Scientist: The target is large ribosomal subunit protein bL12 from Candidatus Tremblaya phenacola, with the sequence: MQTKDELLKQIESMSVTELNELIEALAKRFNISSSLTNLKANVNTKGQKANDNLDSKEFKVVLTDVGNNKIAVIKIIREVSGLGLKESKDIVENVPKLIKKNLNKMQAEEVKAKIETVGAKANVE

The starting nanobody, numbered sequentially along its chain, is: QVQLQESGGGLVQAGGSLRLSCAGSGRFSSLNYAAWFRQAPGKEREFVSSISSDGGSTVYRDSVKGRFTIARDNAANAVYLQMNSLKPEDTAVYYCAAGNNWVSYDYWGQGTQVTVSS

Predicted starting complex, target first:
Amino acid sequence: MQTKDELLKQIESMSVTELNELIEALAKRFNISSSLTNLKANVNTKGQKANDNLDSKEFKVVLTDVGNNKIAVIKIIREVSGLGLKESKDIVENVPKLIKKNLNKMQAEEVKAKIETVGAKANVE
Amino acid sequence: QVQLQESGGGLVQAGGSLRLSCAGSGRFSSLNYAAWFRQAPGKEREFVSSISSDGGSTVYRDSVKGRFTIARDNAANAVYLQMNSLKPEDTAVYYCAAGNNWVSYDYWGQGTQVTVSS
């Protein structure tokens, strides 16, 4: 998947029937059929404004203080960002440093909370 | 395939306590992460707490630290959220979620209403 904008434009041009077929194919490929059905129903019936926040991926998390447990912070950065060991070590040695961007608020809050469980500090921007 | 069902919500006075339960079906206990989220009417859904499959890694949003406790019982295929010292701002629908990828939750419950009155 090279660009998100191209995928989003293709999805926006699809009919409801075509979109449903894509959703079913993705669910089969990722084994998420029951969860996808629930999310689809919530979007269609309850008018949940929270699902709009999943589309508003404008938050980022910056590591501001590594604290006393550098190794644990490196592991969290690798889990959250998918970066290799070298890149994750570079981040913890050069604070303040961006860990992850393009998060919705819910995801950014979880990342910040996880970082802070090991004594580090992060800021959601 | 995993299905999640929340229970334990209800009406409680400010300062009171509730314990939410999330019952999982299937291979719920093999999922790497479980979490609680909440959404008040007209507000965005927000992270509350998460727990790893072995129970050794627990995470809380700042506003609930010291008041809420997440626990996981893999033998019972369940995750719990003990909510103490409840405040009116804790009023929301609480959702249980689970998944194998960090911060990416594939399975969600239908939610249980928690209402905290003054």

Colleague: Every structure and outcome we discuss is a model's prediction, plausible but untested by experiment.

Scientist: What does S52R, in the binder's CDR2, do?

Colleague: It scores below the starting design, which remains the baseline. Ser52 has no steady contact with the target, and with arginine there the model finds no reliable binding pose. The contacts don't reveal why.

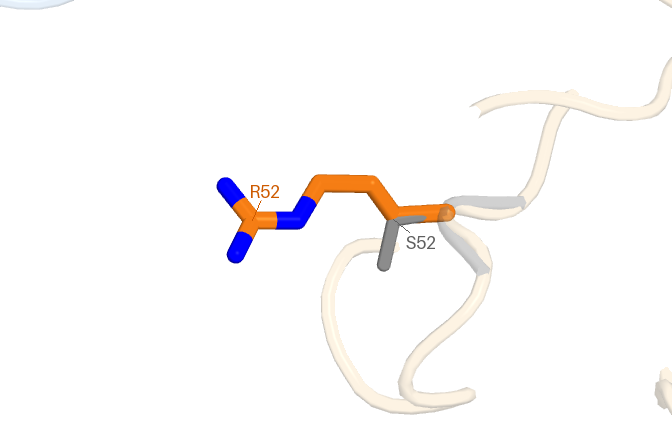
S52R overlaid on the earlier pose, with the old side chain gray, the new one orange, and no target residue (blue in these close-ups) near enough to draw. Throughout, dashed lines are the polar contacts of just the one model drawn; the text follows the consensus of the predictions, so the two can differ.

Scientist: And V103L, in CDR3?

Colleague: That is a predicted gain and becomes the baseline. Valine only grazes the target's Gln107, Glu110 and Val111. Leucine packs against Val80 and Gln107 and makes a backbone hydrogen bond to Gln107. The pose shifts, and the binder's Trp102 gains a hydrogen bond to the target's Glu79. The longer hydrophobic side chain probably reaches surface that valine cannot.

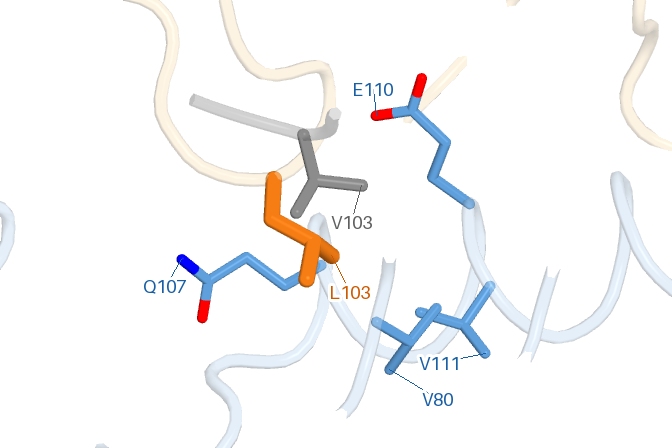
V103L beside target Val80, Gln107, Glu110 and Val111.

Scientist: How about V59E in CDR2 with W102R in CDR3?

Colleague: The pair scores far below the baseline and is dropped. Val59 rests on the target's Ala113 and Lys114, while Trp102 covers Ile76, Val80, Glu110, Val111 and Lys114 and bonds to Glu79. The variant has no dependable pose. Putting charges into these partly hydrophobic contacts may be costly, but either substitution could be responsible.

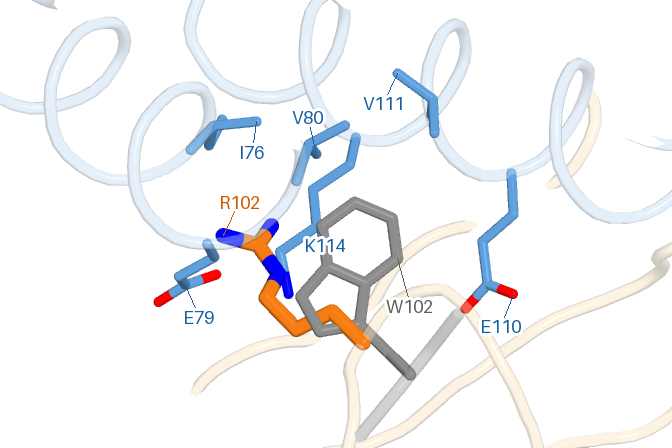
W102R overlaid on the earlier pose, near target Ile76, Glu79, Val80, Glu110, Val111 and Lys114.

Scientist: What comes of S53L in CDR2 with D106N in CDR3?

Colleague: A predicted gain, and both are carried forward. Neither position touches the target steadily, before or after. The pose moves, but the contacts don't explain the improvement.

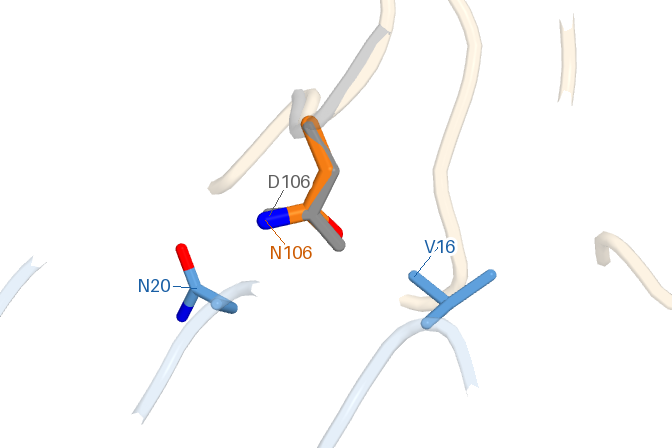
D106N with the old binder overlaid on the new pose, near target Val16 and Asn20.

Scientist: What about S50R in CDR2 with Y107S in CDR3?

Colleague: They bring a large predicted loss, so the baseline stands. Ser50 hydrogen-bonds to the target's Glu110, whereas Tyr107 has no lasting contact. The model cannot place this variant with confidence. Arginine complements glutamate in charge but may be too long for serine's space, though Y107S could also contribute.

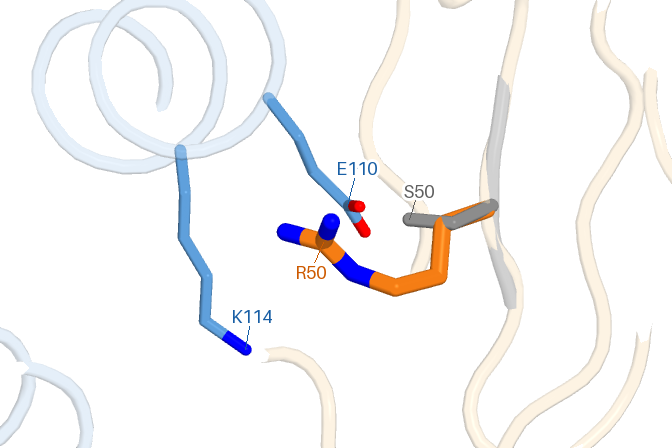
S50R overlaid on the earlier pose, near target Glu110 and Lys114.

Scientist: Suppose CDR3 takes N101E and W102A.

Colleague: This variant scores above the baseline and replaces it. Position 101 makes no steady contact either way. Ala102 gives up tryptophan's broad packing and its hydrogen bond, and simply rests against the target's Glu79. As the pose shifts, the binder's Tyr33 gains a hydrogen bond to Glu79, and its Leu103 adds packing on the target's Lys100 and Glu110. Removing the bulky ring may let these neighbors settle closer, although the two substitutions aren't separated.

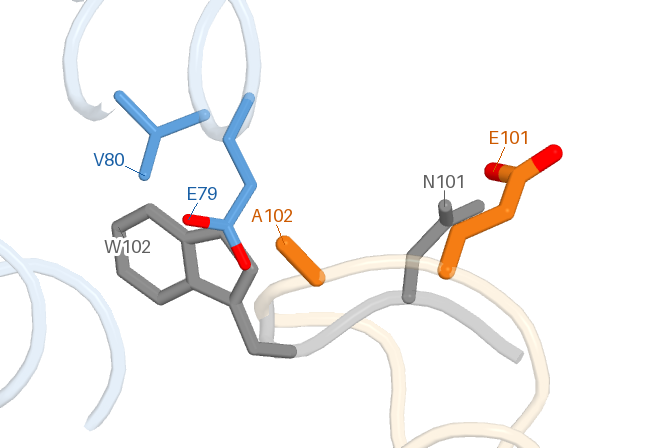
W102A and N101E with the old binder overlaid on the new pose, near target Glu79 and Val80.

Scientist: How does L103N fare?

Colleague: It falls far below the baseline, and leucine stays. The binder's Leu103 packs on the target's Val80, Lys100, Glu110 and Val111, with its backbone bond to Gln107. Asparagine leaves no convincing pose. It is similar in size but polar, which suggests that this spot wants a hydrophobic side chain.

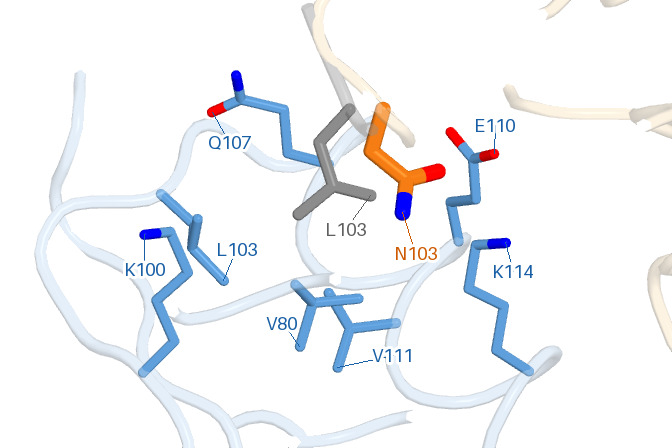
L103N overlaid on the earlier pose, among target residues including Val80, Lys100, Gln107, Glu110 and Val111.

Scientist: And N106D, restoring the original residue?

Colleague: The prediction is essentially unchanged, and the baseline keeps Asn106. Neither residue holds a contact with the target, though the pose shifts. This hints that S53L mattered more in the earlier pair, but the surrounding sequence has changed since then.

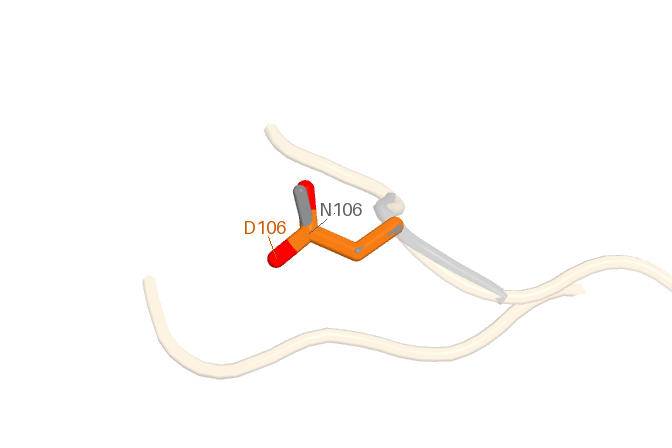
N106D with the old binder overlaid on the new pose and no target residue near enough to draw.

Scientist: What happens with A102R?

Colleague: The predicted loss is large, so alanine is retained. Ala102 lies against the target's Glu79, yet arginine yields no trustworthy pose despite its opposite charge. Size alone seems an incomplete explanation, since tryptophan fits here in earlier designs. A long, charged side chain may sit badly near the target's Val80 and Lys114.

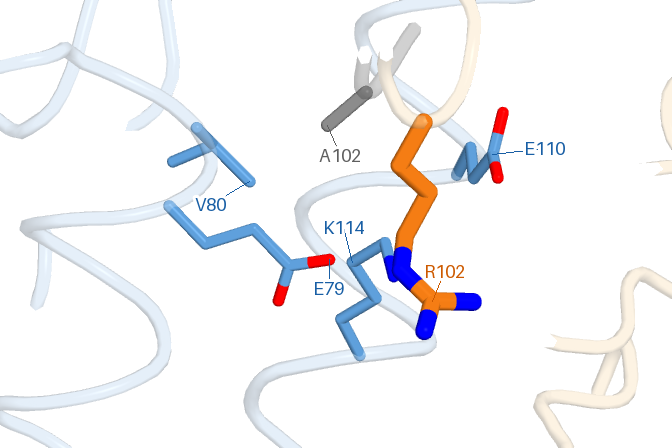
A102R overlaid on the earlier pose, near target Glu79, Val80, Glu110 and Lys114.

Scientist: What does S52R do on the current baseline?

Colleague: Here it gives a predicted gain and is kept. Ser52 has no steady partner, while Arg52 forms a salt bridge with the target's Glu79 in a shifted pose. The same substitution scores below the starting design, so context matters. Perhaps the intervening changes, such as the removal of Trp102, make Glu79 accessible.

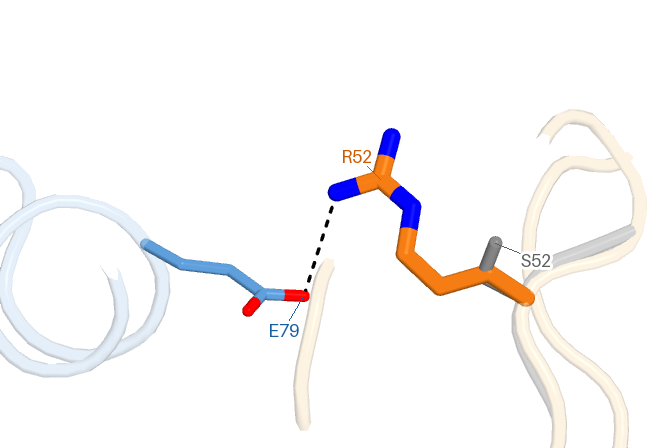
S52R with the old binder overlaid on the new pose, beside target Glu79.

Scientist: How about Y33P, in CDR1?

Colleague: It scores far below the baseline and is discarded. Tyr33 both packs on and hydrogen-bonds to the target's Glu79. Proline does neither, and the pose moves. It may also strain the binder's backbone.

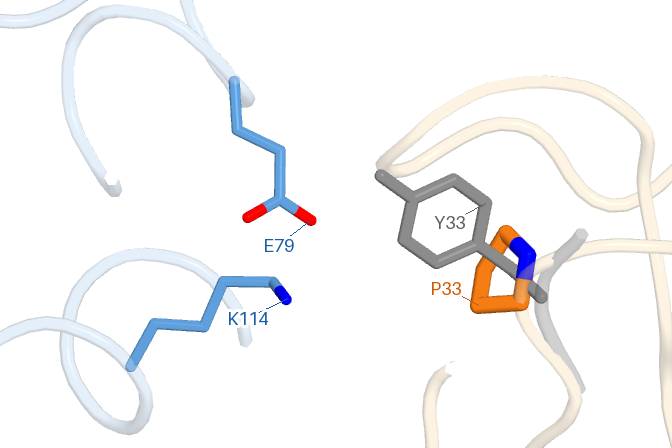
Y33P near target Glu79 and Lys114.

Scientist: And S50G with R52P, both in CDR2?

Colleague: Together they cause a large predicted loss, and neither is kept. Glycine gives up Ser50's hydrogen bond to the target's Glu110, and proline gives up Arg52's salt bridge to Glu79. The pose shifts, and the binder's framework Phe47 stops packing on the target's Glu109. Losing two polar anchors is a likely cause, but their shares are unknown.

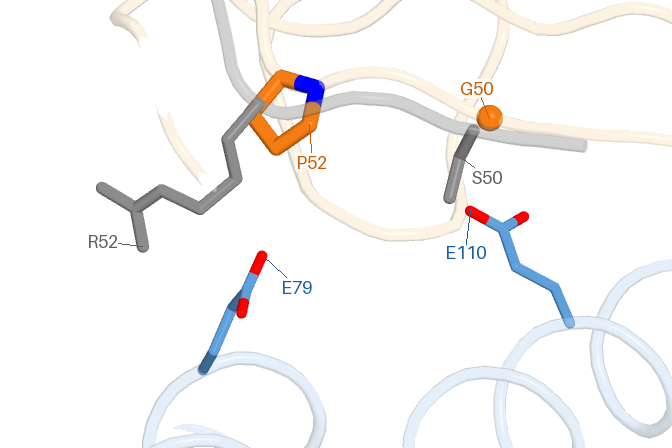
S50G and R52P near target Glu79 and Glu110.

Scientist: What does Y33S give?

Colleague: A large predicted loss, leaving Tyr33 in place. Serine has a hydroxyl but makes no steady contact, so both the bond and the packing with the target's Glu79 disappear. Taken with the proline result, this suggests that tyrosine's ring matters for reaching the glutamate and lying against it.

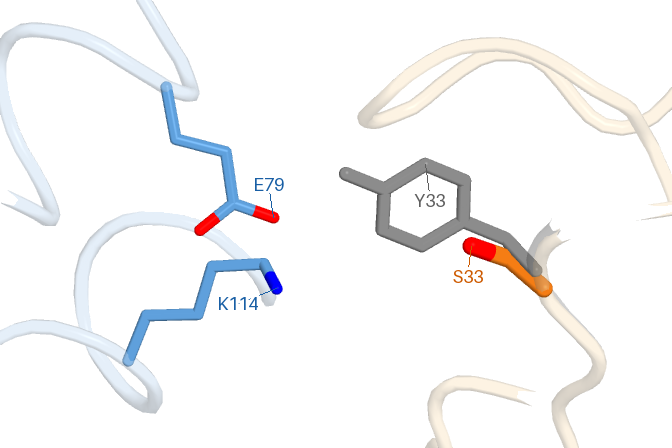
Y33S near target Glu79 and Lys114.

Scientist: What about Y105F, in CDR3?

Colleague: That lands far below the baseline, which stays as it is. Tyr105 packs on the target's Glu110 and hydrogen-bonds to it. Phenylalanine lacks only the hydroxyl, yet no reliable pose emerges, so that hydrogen bond appears important.

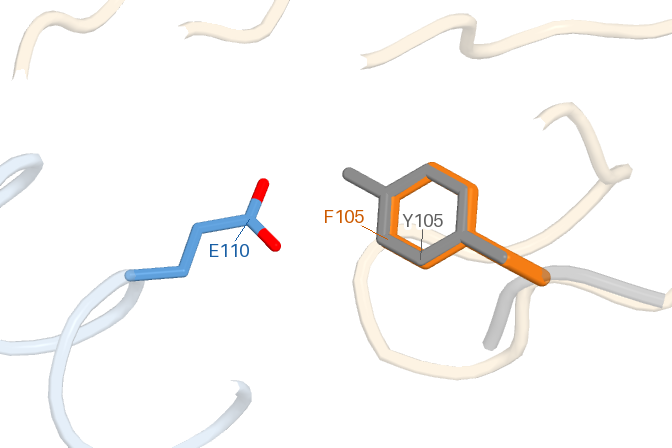
Y105F overlaid on the earlier pose, beside target Glu110.

Scientist: And S50R combined with Y105N?

Colleague: The model predicts a large loss, and both are set aside. Ser50 and Tyr105 each hydrogen-bond to the target's Glu110, and without them the pose is uncertain. Arginine and asparagine can donate hydrogen bonds, but their lengths probably don't suit these positions. Either could account for the result.

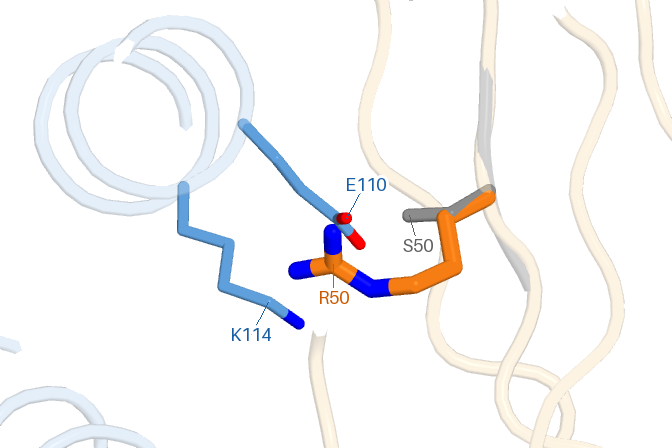
S50R overlaid on the earlier pose, near target Glu110 and Lys114.

Scientist: How do S50Y and V59Y fare together in CDR2?

Colleague: They score far below the baseline and are not adopted. Ser50 bonds to the target's Glu110 and Val59 packs on its Ala113 and Lys114, but with two tyrosines the model settles on no clear pose. The rings may crowd the target's helix, though neither substitution is tested alone.

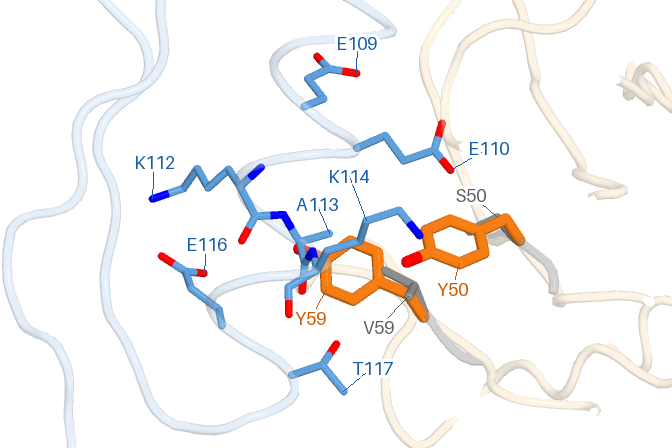
V59Y and S50Y overlaid on the earlier pose, near target residues including Glu109, Glu110, Ala113 and Lys114.

Scientist: Which design is best overall?

Colleague: The one carrying S52R, S53L, N101E, W102A, V103L and D106N. It scores far above the start and has a confidently predicted interface. Its sequence is: QVQLQESGGGLVQAGGSLRLSCAGSGRFSSLNYAAWFRQAPGKEREFVSSIRLDGGSTVYRDSVKGRFTIARDNAANAVYLQMNSLKPEDTAVYYCAAGNEALSYNYWGQGTQVTVSS

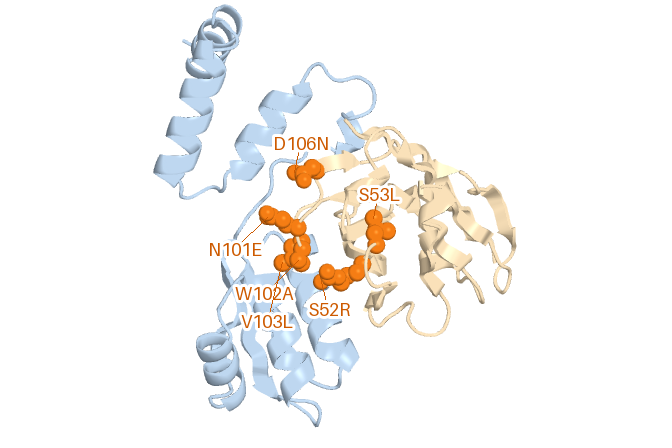
The final complex, with the target pale blue, the binder pale orange and the side chains that differ from the start as orange spheres.

Scientist: So what does this target want from a binder?

Colleague: The predictions favor well-placed partners for two of the target's helical glutamates. Glu79 takes the binder's Tyr33 and Arg52, with a small Ala102 alongside. Glu110 takes hydrogen bonds from the binder's Ser50 and Tyr105. A hydrophobic leucine at binder position 103 suits the patch around the target's Val80 and Val111, and the compact Val59 fits against Ala113 and Lys114.

The framework contributes too, although no variant probes it. Its Phe37, Arg45 and Trp108 pack on the target's Met106, and Phe47 lies against Glu109, Glu110 and Ala113. Its Glu44 and Arg61 form salt bridges with the target's Lys105 and Glu109, respectively.

In the binder, the predictions argue against shortening Tyr33, removing Tyr105's hydroxyl, making position 103 polar or putting arginine at 102. Bulky residues at 50 and replacements for Val59 also look unfavorable, though that evidence comes only from paired substitutions. A nearby glutamate is not reason enough to add arginine, which seems to help only where the pose gives it room to form a salt bridge.